# Redesigning a minibinder against a YbaB/EbfC family protein

The target is a YbaB/EbfC family nucleoid-associated protein from Candidatus Buchananbacteria, with this sequence: MFSKLKQFNDLRHQAHDLQRLLGAERVTVERQGVTVVVDGNQQVISLSIPPELGPATLEQMLPGMFNDATAKVQQLIAQKMQRGEISLPQF

The starting binder was a 94-residue miniprotein: QSKEAFKAKIKRQLKSAINYVKEFLGEDESSEQSVKVRKMAEDAKEDVENGDSSAAEKFLKYLEENYDGDDEIAIILILLRQAFNVFKYLFKQQ

The two are predicted to dock like this:
């Protein structure tokens, strides 16, 4: 068995490698000129809003757009894991 | 690999990760925070076994909110969050 210190160091390296791999991925959701881009770590990279959209329209649209982006990231990760392109460590 | 086998693997991996966090953070039974972590982890594991994500999501949010700034916990949470994200996708329930 590995010591707790060695096991944690292995997990740390794996976590950083995973963050790096996923940080290079981009997921884009676009509706009516509004664009949301997130990375594989679900960090919002950009939000672009056309000037003609008012607050009421944006309040209606944006929650769904962010939820869609999150779902697409989850799908991306699951697909990569199923294809063997990334893996999670064994705890 | 069949989709069923992959789903079973992800379920096992998520439960194992939750259990690791339980043991890592819940060691001190005299601490109220450790006791709460152990309880939430057991609830999360039971939920995951049933293909449900709500208790596991509450557990993750609790950890992210209450261990913010702990470098070691942040590492563990990165891995736990990703296991949860895949689980949630594979076991979509509303």
């Amino acid at each position: 068995m590995f010591s707790k210190l060695k096991q944690f160091n292995d997990l740390r390296h794996q976590a950083h490698d995973l963050q790096r791999l996923l940080g290079a991925e981009r997921v884009t959701v676009e509706r009516q000129g509004v664009t949301v881009v997130v990375d594989g770590n679900q960090q919002v990279i950009s939000l672009s809003i056309p000037p003609e959209l008012g607050p009421a329209t944006l309040e209606q649209m944006l929650p769904g757009m962010f939820n869609d982006a999150t779902a697409k990231v989850q799908q991306l990760i699951a697909q990569k894991m199923q294809r063997g392109e990334i893996s999670l460590p064994q705890f | 690999q069949s989709k069923e086998a992959f789903k079973a693997k992800i379920k096992r991996q998520l439960k194992s990760a939750i259990n690791y966090v339980k043991e890592f953070l819940g060691e001190d039974e005299s601490s109220e925070q450790s006791v709460k972590v152990r309880k939430m982890a057991e609830d999360a594991k039971e939920d995951v076994e049933n293909g449900d994500s709500s208790a596991a999501e509450k557990f993750l949010k609790y950890l992210e909110e209450n261990y913010d700034g702990d470098d070691e916990i942040a590492i563990i949470l990165i891995l736990l969050r990703q296991a949860f994200n895949v689980f949630k996708y594979l076991f979509k329930q509303q």

The site included helical target residues from F8 to L22 and from Q74 to Q82, along with loop residues Q42 and L88 to F91. The binder met it through helices 1 and 4.

All structures and binding outcomes here were computed, not measured. Each variant was made by mutating the parent, meaning the best binder so far, and was compared with it.

## 1. E72S and I78T

In helix 4, E72 lay against target F8 and I78 against target Q19. With both shortened, predicted binding was essentially unchanged, and the parent was kept. S72 still reached target F8, while T78 only grazed target Q19. Small shifts elsewhere, including binder F24 meeting target F8, may have offset the loss.

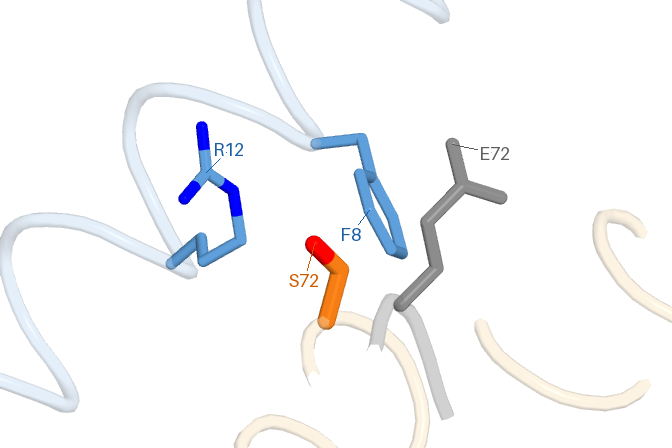
E72S near target F8 and R12, with the old side chain in gray, the new one in orange and target residues in blue. Throughout, dashed lines are the polar contacts of just the one model drawn; the text follows the consensus of the predictions, so the two can differ.

## 2. K3T and Y89S

K3 brushed target Q82, and Y89 spread across target Q74, Q75 and A78. The variant scored level with the parent and was set aside. T3 remained peripheral, and S89 held only target Q74, suggesting that the ring's broad coverage contributed little.

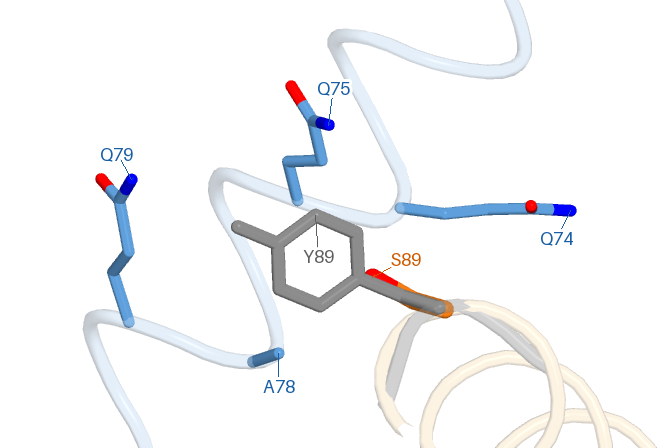
Y89S beside target Q74, Q75, A78 and Q79.

## 3. I75Y and N85Y

Tyrosines replaced I75, which rested on target F8, R12 and H16, and N85, which touched target Q74. The modelled interface was no better or worse, so the parent stayed. Y75 added target A15 and a hydrogen bond to target H16, and Y85 reached target Q42. There was apparently room for both rings, but no net reward.

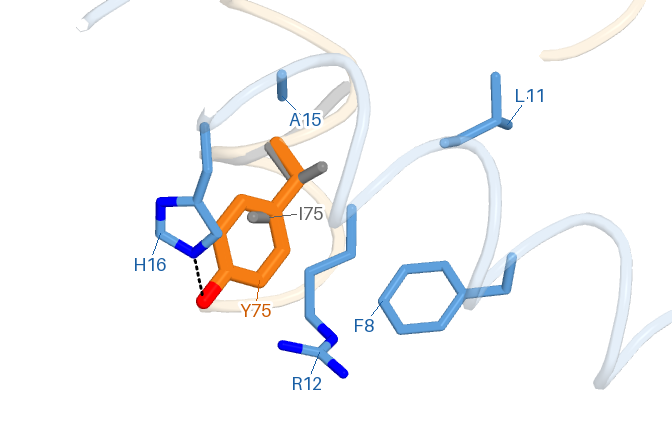
I75Y among target F8, L11, R12, A15 and H16.

## 4. E27K and I78L

Loop residue E27 skimmed target K4, while I78 leaned on target Q19. The variant performed like the parent in silico and was not adopted. K27 made no lasting target contact, and L78 kept that of its isomer. The indifference to charge reversal suggested that any attraction to target K4 had been unimportant.

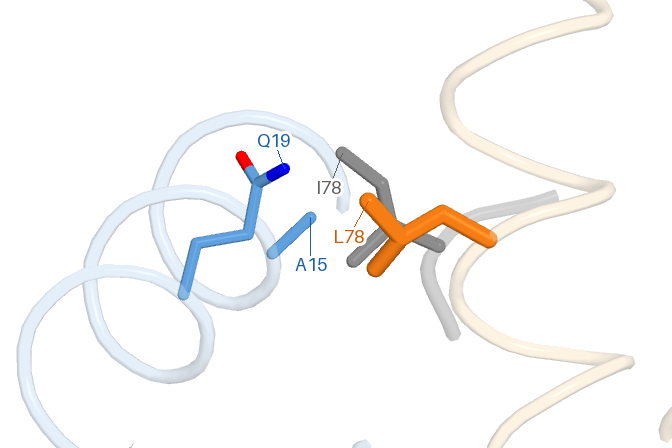
I78L next to target A15 and Q19.

## 5. A74D and I75V

A74 had no persistent target contact, whereas I75 met target F8, R12 and H16. Predicted binding held steady, and the parent remained. D74 also stayed clear of the target. V75 exchanged target H16 for L11, so a smaller hydrophobic side chain seemed sufficient.

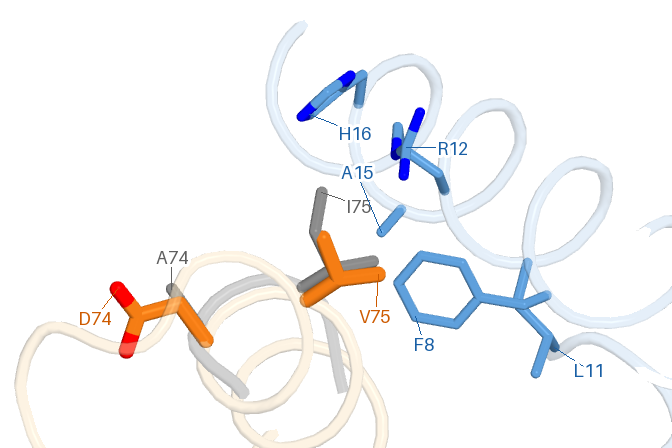
I75V and A74D, with target F8, L11, R12, A15 and H16.

## 6. Y20D

In helix 1, Y20 packed against target L11 and F91. The aspartate variant underperformed in silico and was rejected. D20 made only glancing contact with target M1, F2 and F91. A short, charged side chain probably could not cover the hydrophobic surface that the ring had shielded.

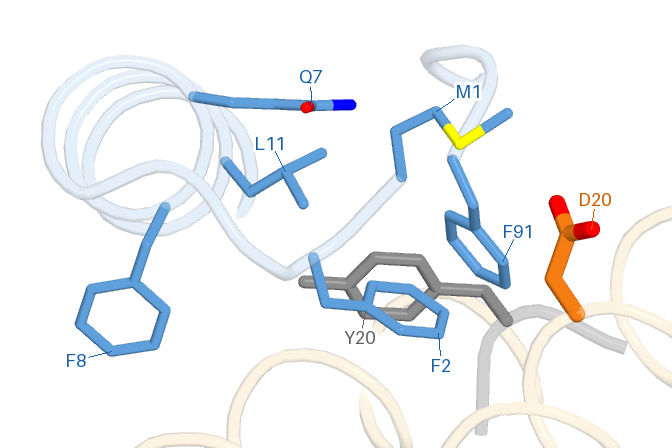
Y20D with target M1, F2, Q7, F8, L11 and F91.

## 7. E27P

This mutation again replaced E27, which lay just within reach of target K4. The variant scored about the same, leaving the parent in place. P27 had no regular target partner, and the loop seemed to tolerate proline's restricted backbone.

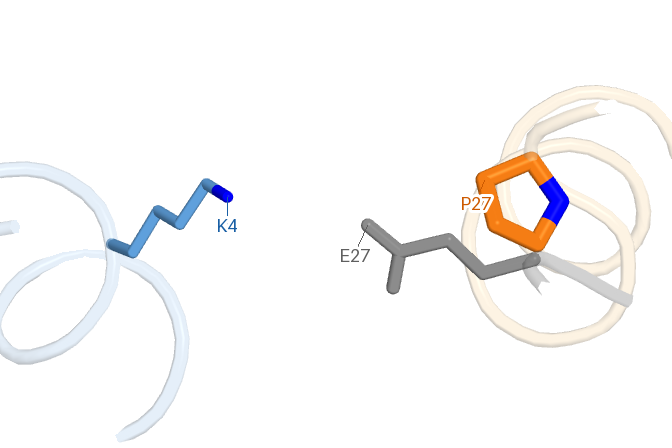
E27P near target K4.

## 8. A56V

A56 sat in helix 3, without steady target contact. Valine was predicted to boost binding, and this variant became the parent. V56 made no steady target contact either, although binder F6 now reached target A78. Altered packing within the binder is possible, but the contacts did not explain the gain.

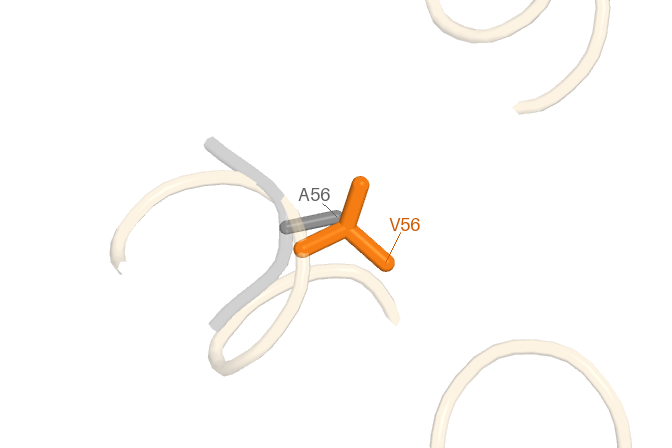
A56V, with no target residue close enough to be drawn.

## 9. Y20W and D71V

Y20 covered target L11 and F91, and D71 lightly touched target F8. Predicted binding was comparable to that of the parent, which was retained. W20 preserved the tyrosine's contacts and added packing and a hydrogen bond with target Q7, while V71 lost touch with the target. Unlike aspartate, another aromatic residue seemed able to serve at position 20.

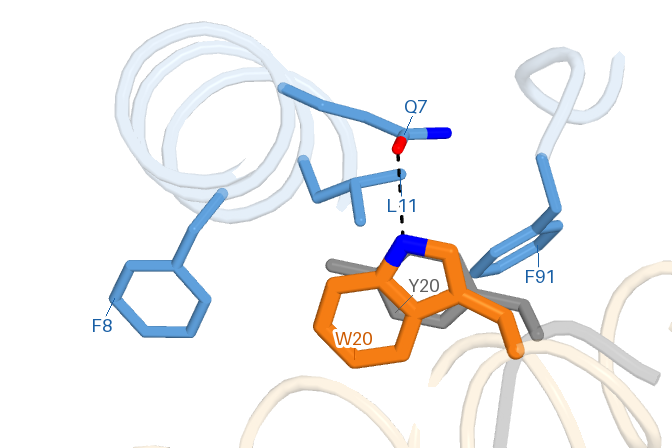
Y20W alongside target Q7, F8, L11 and F91.

## 10. K3Y

K3, near the binder's N-terminus, made marginal contact with target Q82. Tyrosine left the modelled interface much as it was and was not kept. Y3 hardly engaged that glutamine either, probably because the position lay too far out.

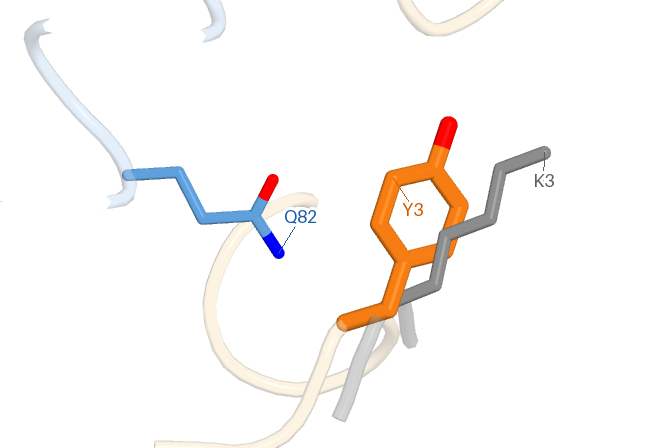
K3Y near target Q82.

## 11. I10F and I75T

In this parent, I10 contacted target M81, and I75 lay across target F8, L11, R12 and H16. The modelled interface deteriorated, and both mutations were dropped. F10 moved to target L88, T75 touched only target R12 and A15, and binder Q82 lost target L18. Polar threonine may have suited the nonpolar patch less than valine or tyrosine had, but the bulkier F10 could equally have been responsible.

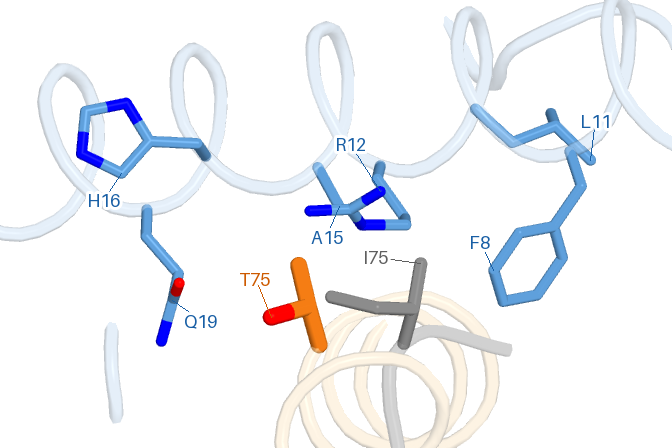
I75T amid target F8, L11, R12, A15, H16 and Q19.

## 12. Q1M and N85H

Terminal Q1 barely reached target Q82, and N85 rested on target Q74. The variant neither gained nor lost in silico, so the parent stood. M1 formed a backbone hydrogen bond to target Q82, while H85 kept target Q74 and hydrogen-bonded to target Q42. Such bonds may bring little when they merely replace bonds to water.

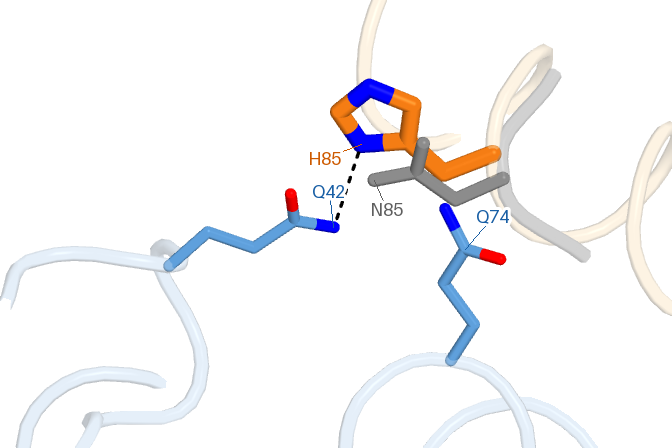
N85H with target Q42 and Q74.

## 13. Y20N and L79W

Y20 lay on target L11 and F91, and L79 nestled among target L11, A15, P89 and F91. Predicted binding was far weaker, and the variant was discarded. N20 lost target L11, W79 traded target F91 for L88, and binder S16 lost its hydrogen bond to the backbone of target F91. Removing the ring at 20 probably hurt, as with Y20D, and tryptophan may have crowded the center, but their effects could not be separated.

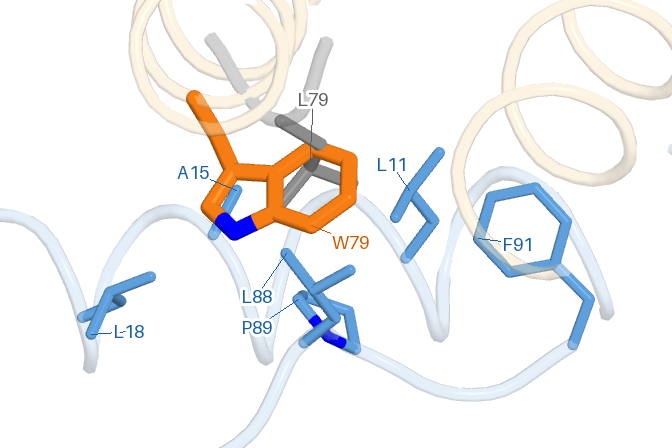
L79W surrounded by target L11, A15, L18, L88, P89 and F91.

## 14. A17Y and Q82I

A17 touched target F91, and binder Q82 now lay against target L18 and L22. The variant outperformed the parent in silico and replaced it. Y17 packed on target L88 and F91 and hydrogen-bonded to the backbone of target P89. I82 kept both leucines and added target L88, which binder Q13 also engaged.

Isoleucine is a natural partner for leucines, and tyrosine offers both a nonpolar ring and a hydroxyl. Either mutation, or both, may have helped secure the target's C-terminal loop.

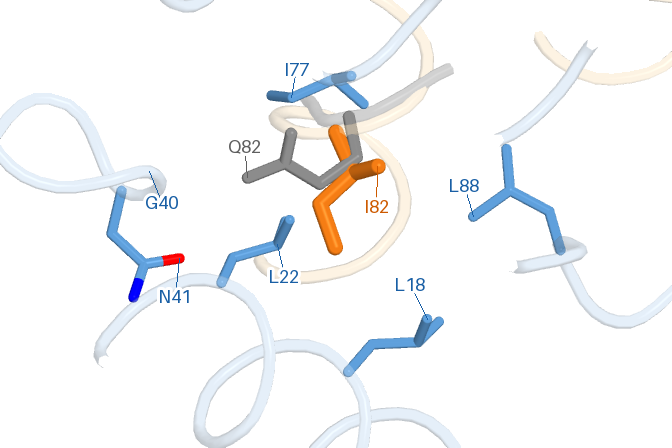
Q82I with target L18, L22, I77 and L88.

## 15. Q13I and V86A

Q13 packed on target L88 and hydrogen-bonded to its backbone, while V86 faced target I77, A78 and M81. Predicted binding was stronger, and both mutations passed into the new parent. I13 gave up the hydrogen bond but packed on target L88 and Q90, and A86 retained only target A78. Nonpolar packing at 13, a more comfortable fit at 86, or both could account for the gain.

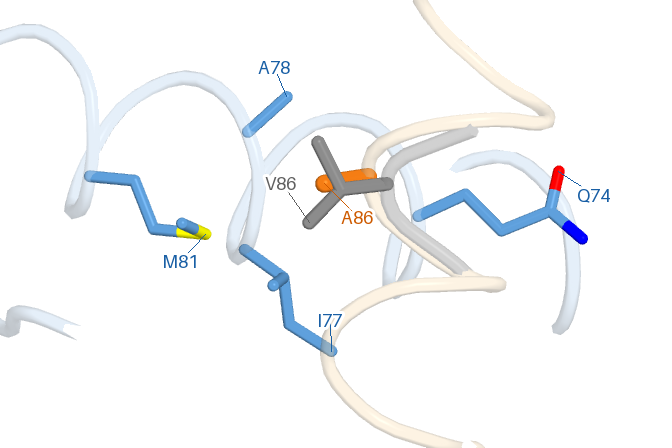
V86A facing target Q74, I77, A78 and M81.

## 16. A86W

The methyl group of A86 touched target A78. With tryptophan there, the variant scored far below the parent and was rejected. W86 contacted target Q74, I77, A78 and M81, but binder I10 lost target M81 and binder N85 lost target Q42 and Q74. The ring probably wedged the helices apart, gaining contacts at its neighbors' expense.

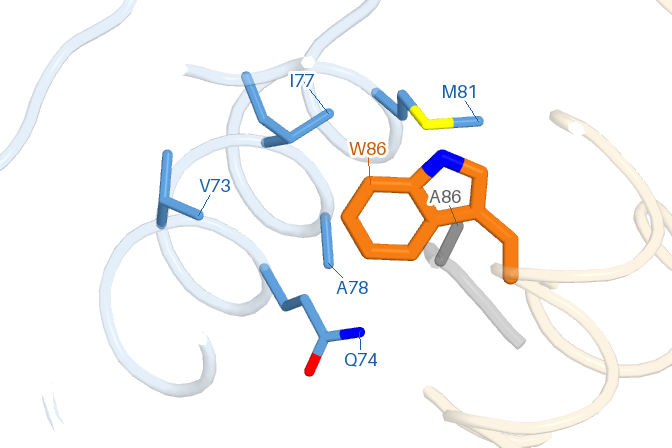
A86W against target V73, Q74, I77, A78 and M81.

## 17. K9F and A86M

K9 grazed target Q90, and A86 sat against target A78. The pair was predicted to diminish binding sharply and was not carried forward. The binder shifted on the target, with F9 meeting target L88, P89 and F91, and M86 meeting target I77 and A78. Binder I10 lost target M81, and binder I13 lost target L88. Crowding at 86 would agree with the tryptophan result, although F9 may also have disturbed the fit.

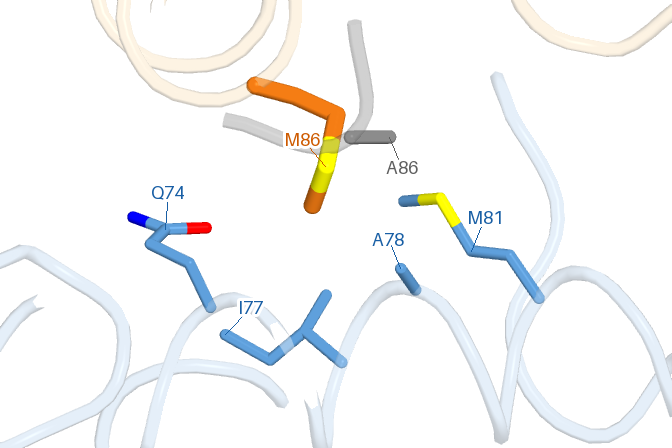
A86M beside target Q74, I77, A78 and M81.

## 18. S16I

By now S16 only brushed target F91. Isoleucine made no appreciable difference to predicted binding, and the parent was kept. I16 packed on the target's ring, which binder Y17 and Y20 perhaps already covered adequately.

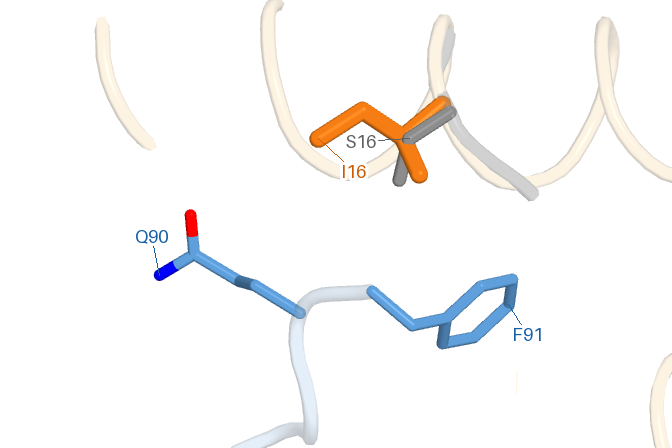
S16I next to target Q90 and F91.

## The resulting design

The best design was variant 15, carrying Q13I, A17Y, A56V, Q82I and V86A. It scored far above the starting binder, and its interface was predicted with confidence.

Its sequence was: QSKEAFKAKIKRILKSYINYVKEFLGEDESSEQSVKVRKMAEDAKEDVENGDSSAVEKFLKYLEENYDGDDEIAIILILLRIAFNAFKYLFKQQ

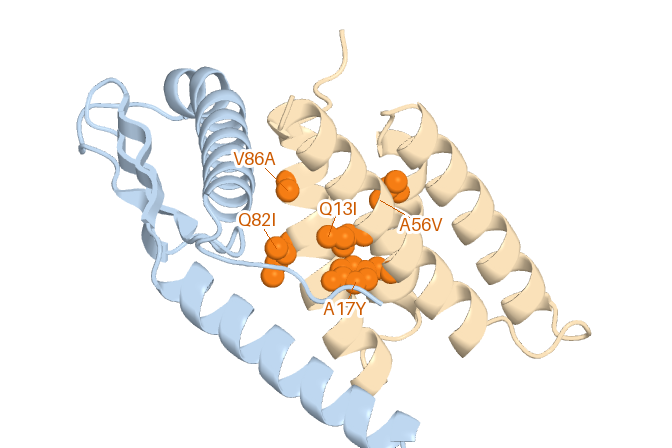
The final complex, with the target in pale blue, the binder in pale orange and side chains that differ from the start as orange spheres.

## What the target wants from a binder

The predictions favored hydrophobic coverage of the target's L88 to F91 loop by helix 1: isoleucine at binder position 13, tyrosine at 17 and an aromatic residue at 20. Along helix 4, they favored a largely nonpolar residue at 75 near target F8, leucine at 79 against target L11 and A15, and isoleucine at 82 against target L18, L22 and L88. Position 86, facing target A78, suited a small side chain. The residues at 13, 17, 82 and 86 arrived in pairs, so their individual value remained uncertain. V56 helped in the models without steady target contact.

The predictions argued against short polar residues at binder position 20 and bulk at 86, and less certainly against tryptophan at 79, threonine at 75 and phenylalanine at 9 or 10. Changes at 3, 27, 78, 85 and 89 made little difference. Overall, the models favored side chains that fitted the target's hydrophobic surface without displacing their neighbors.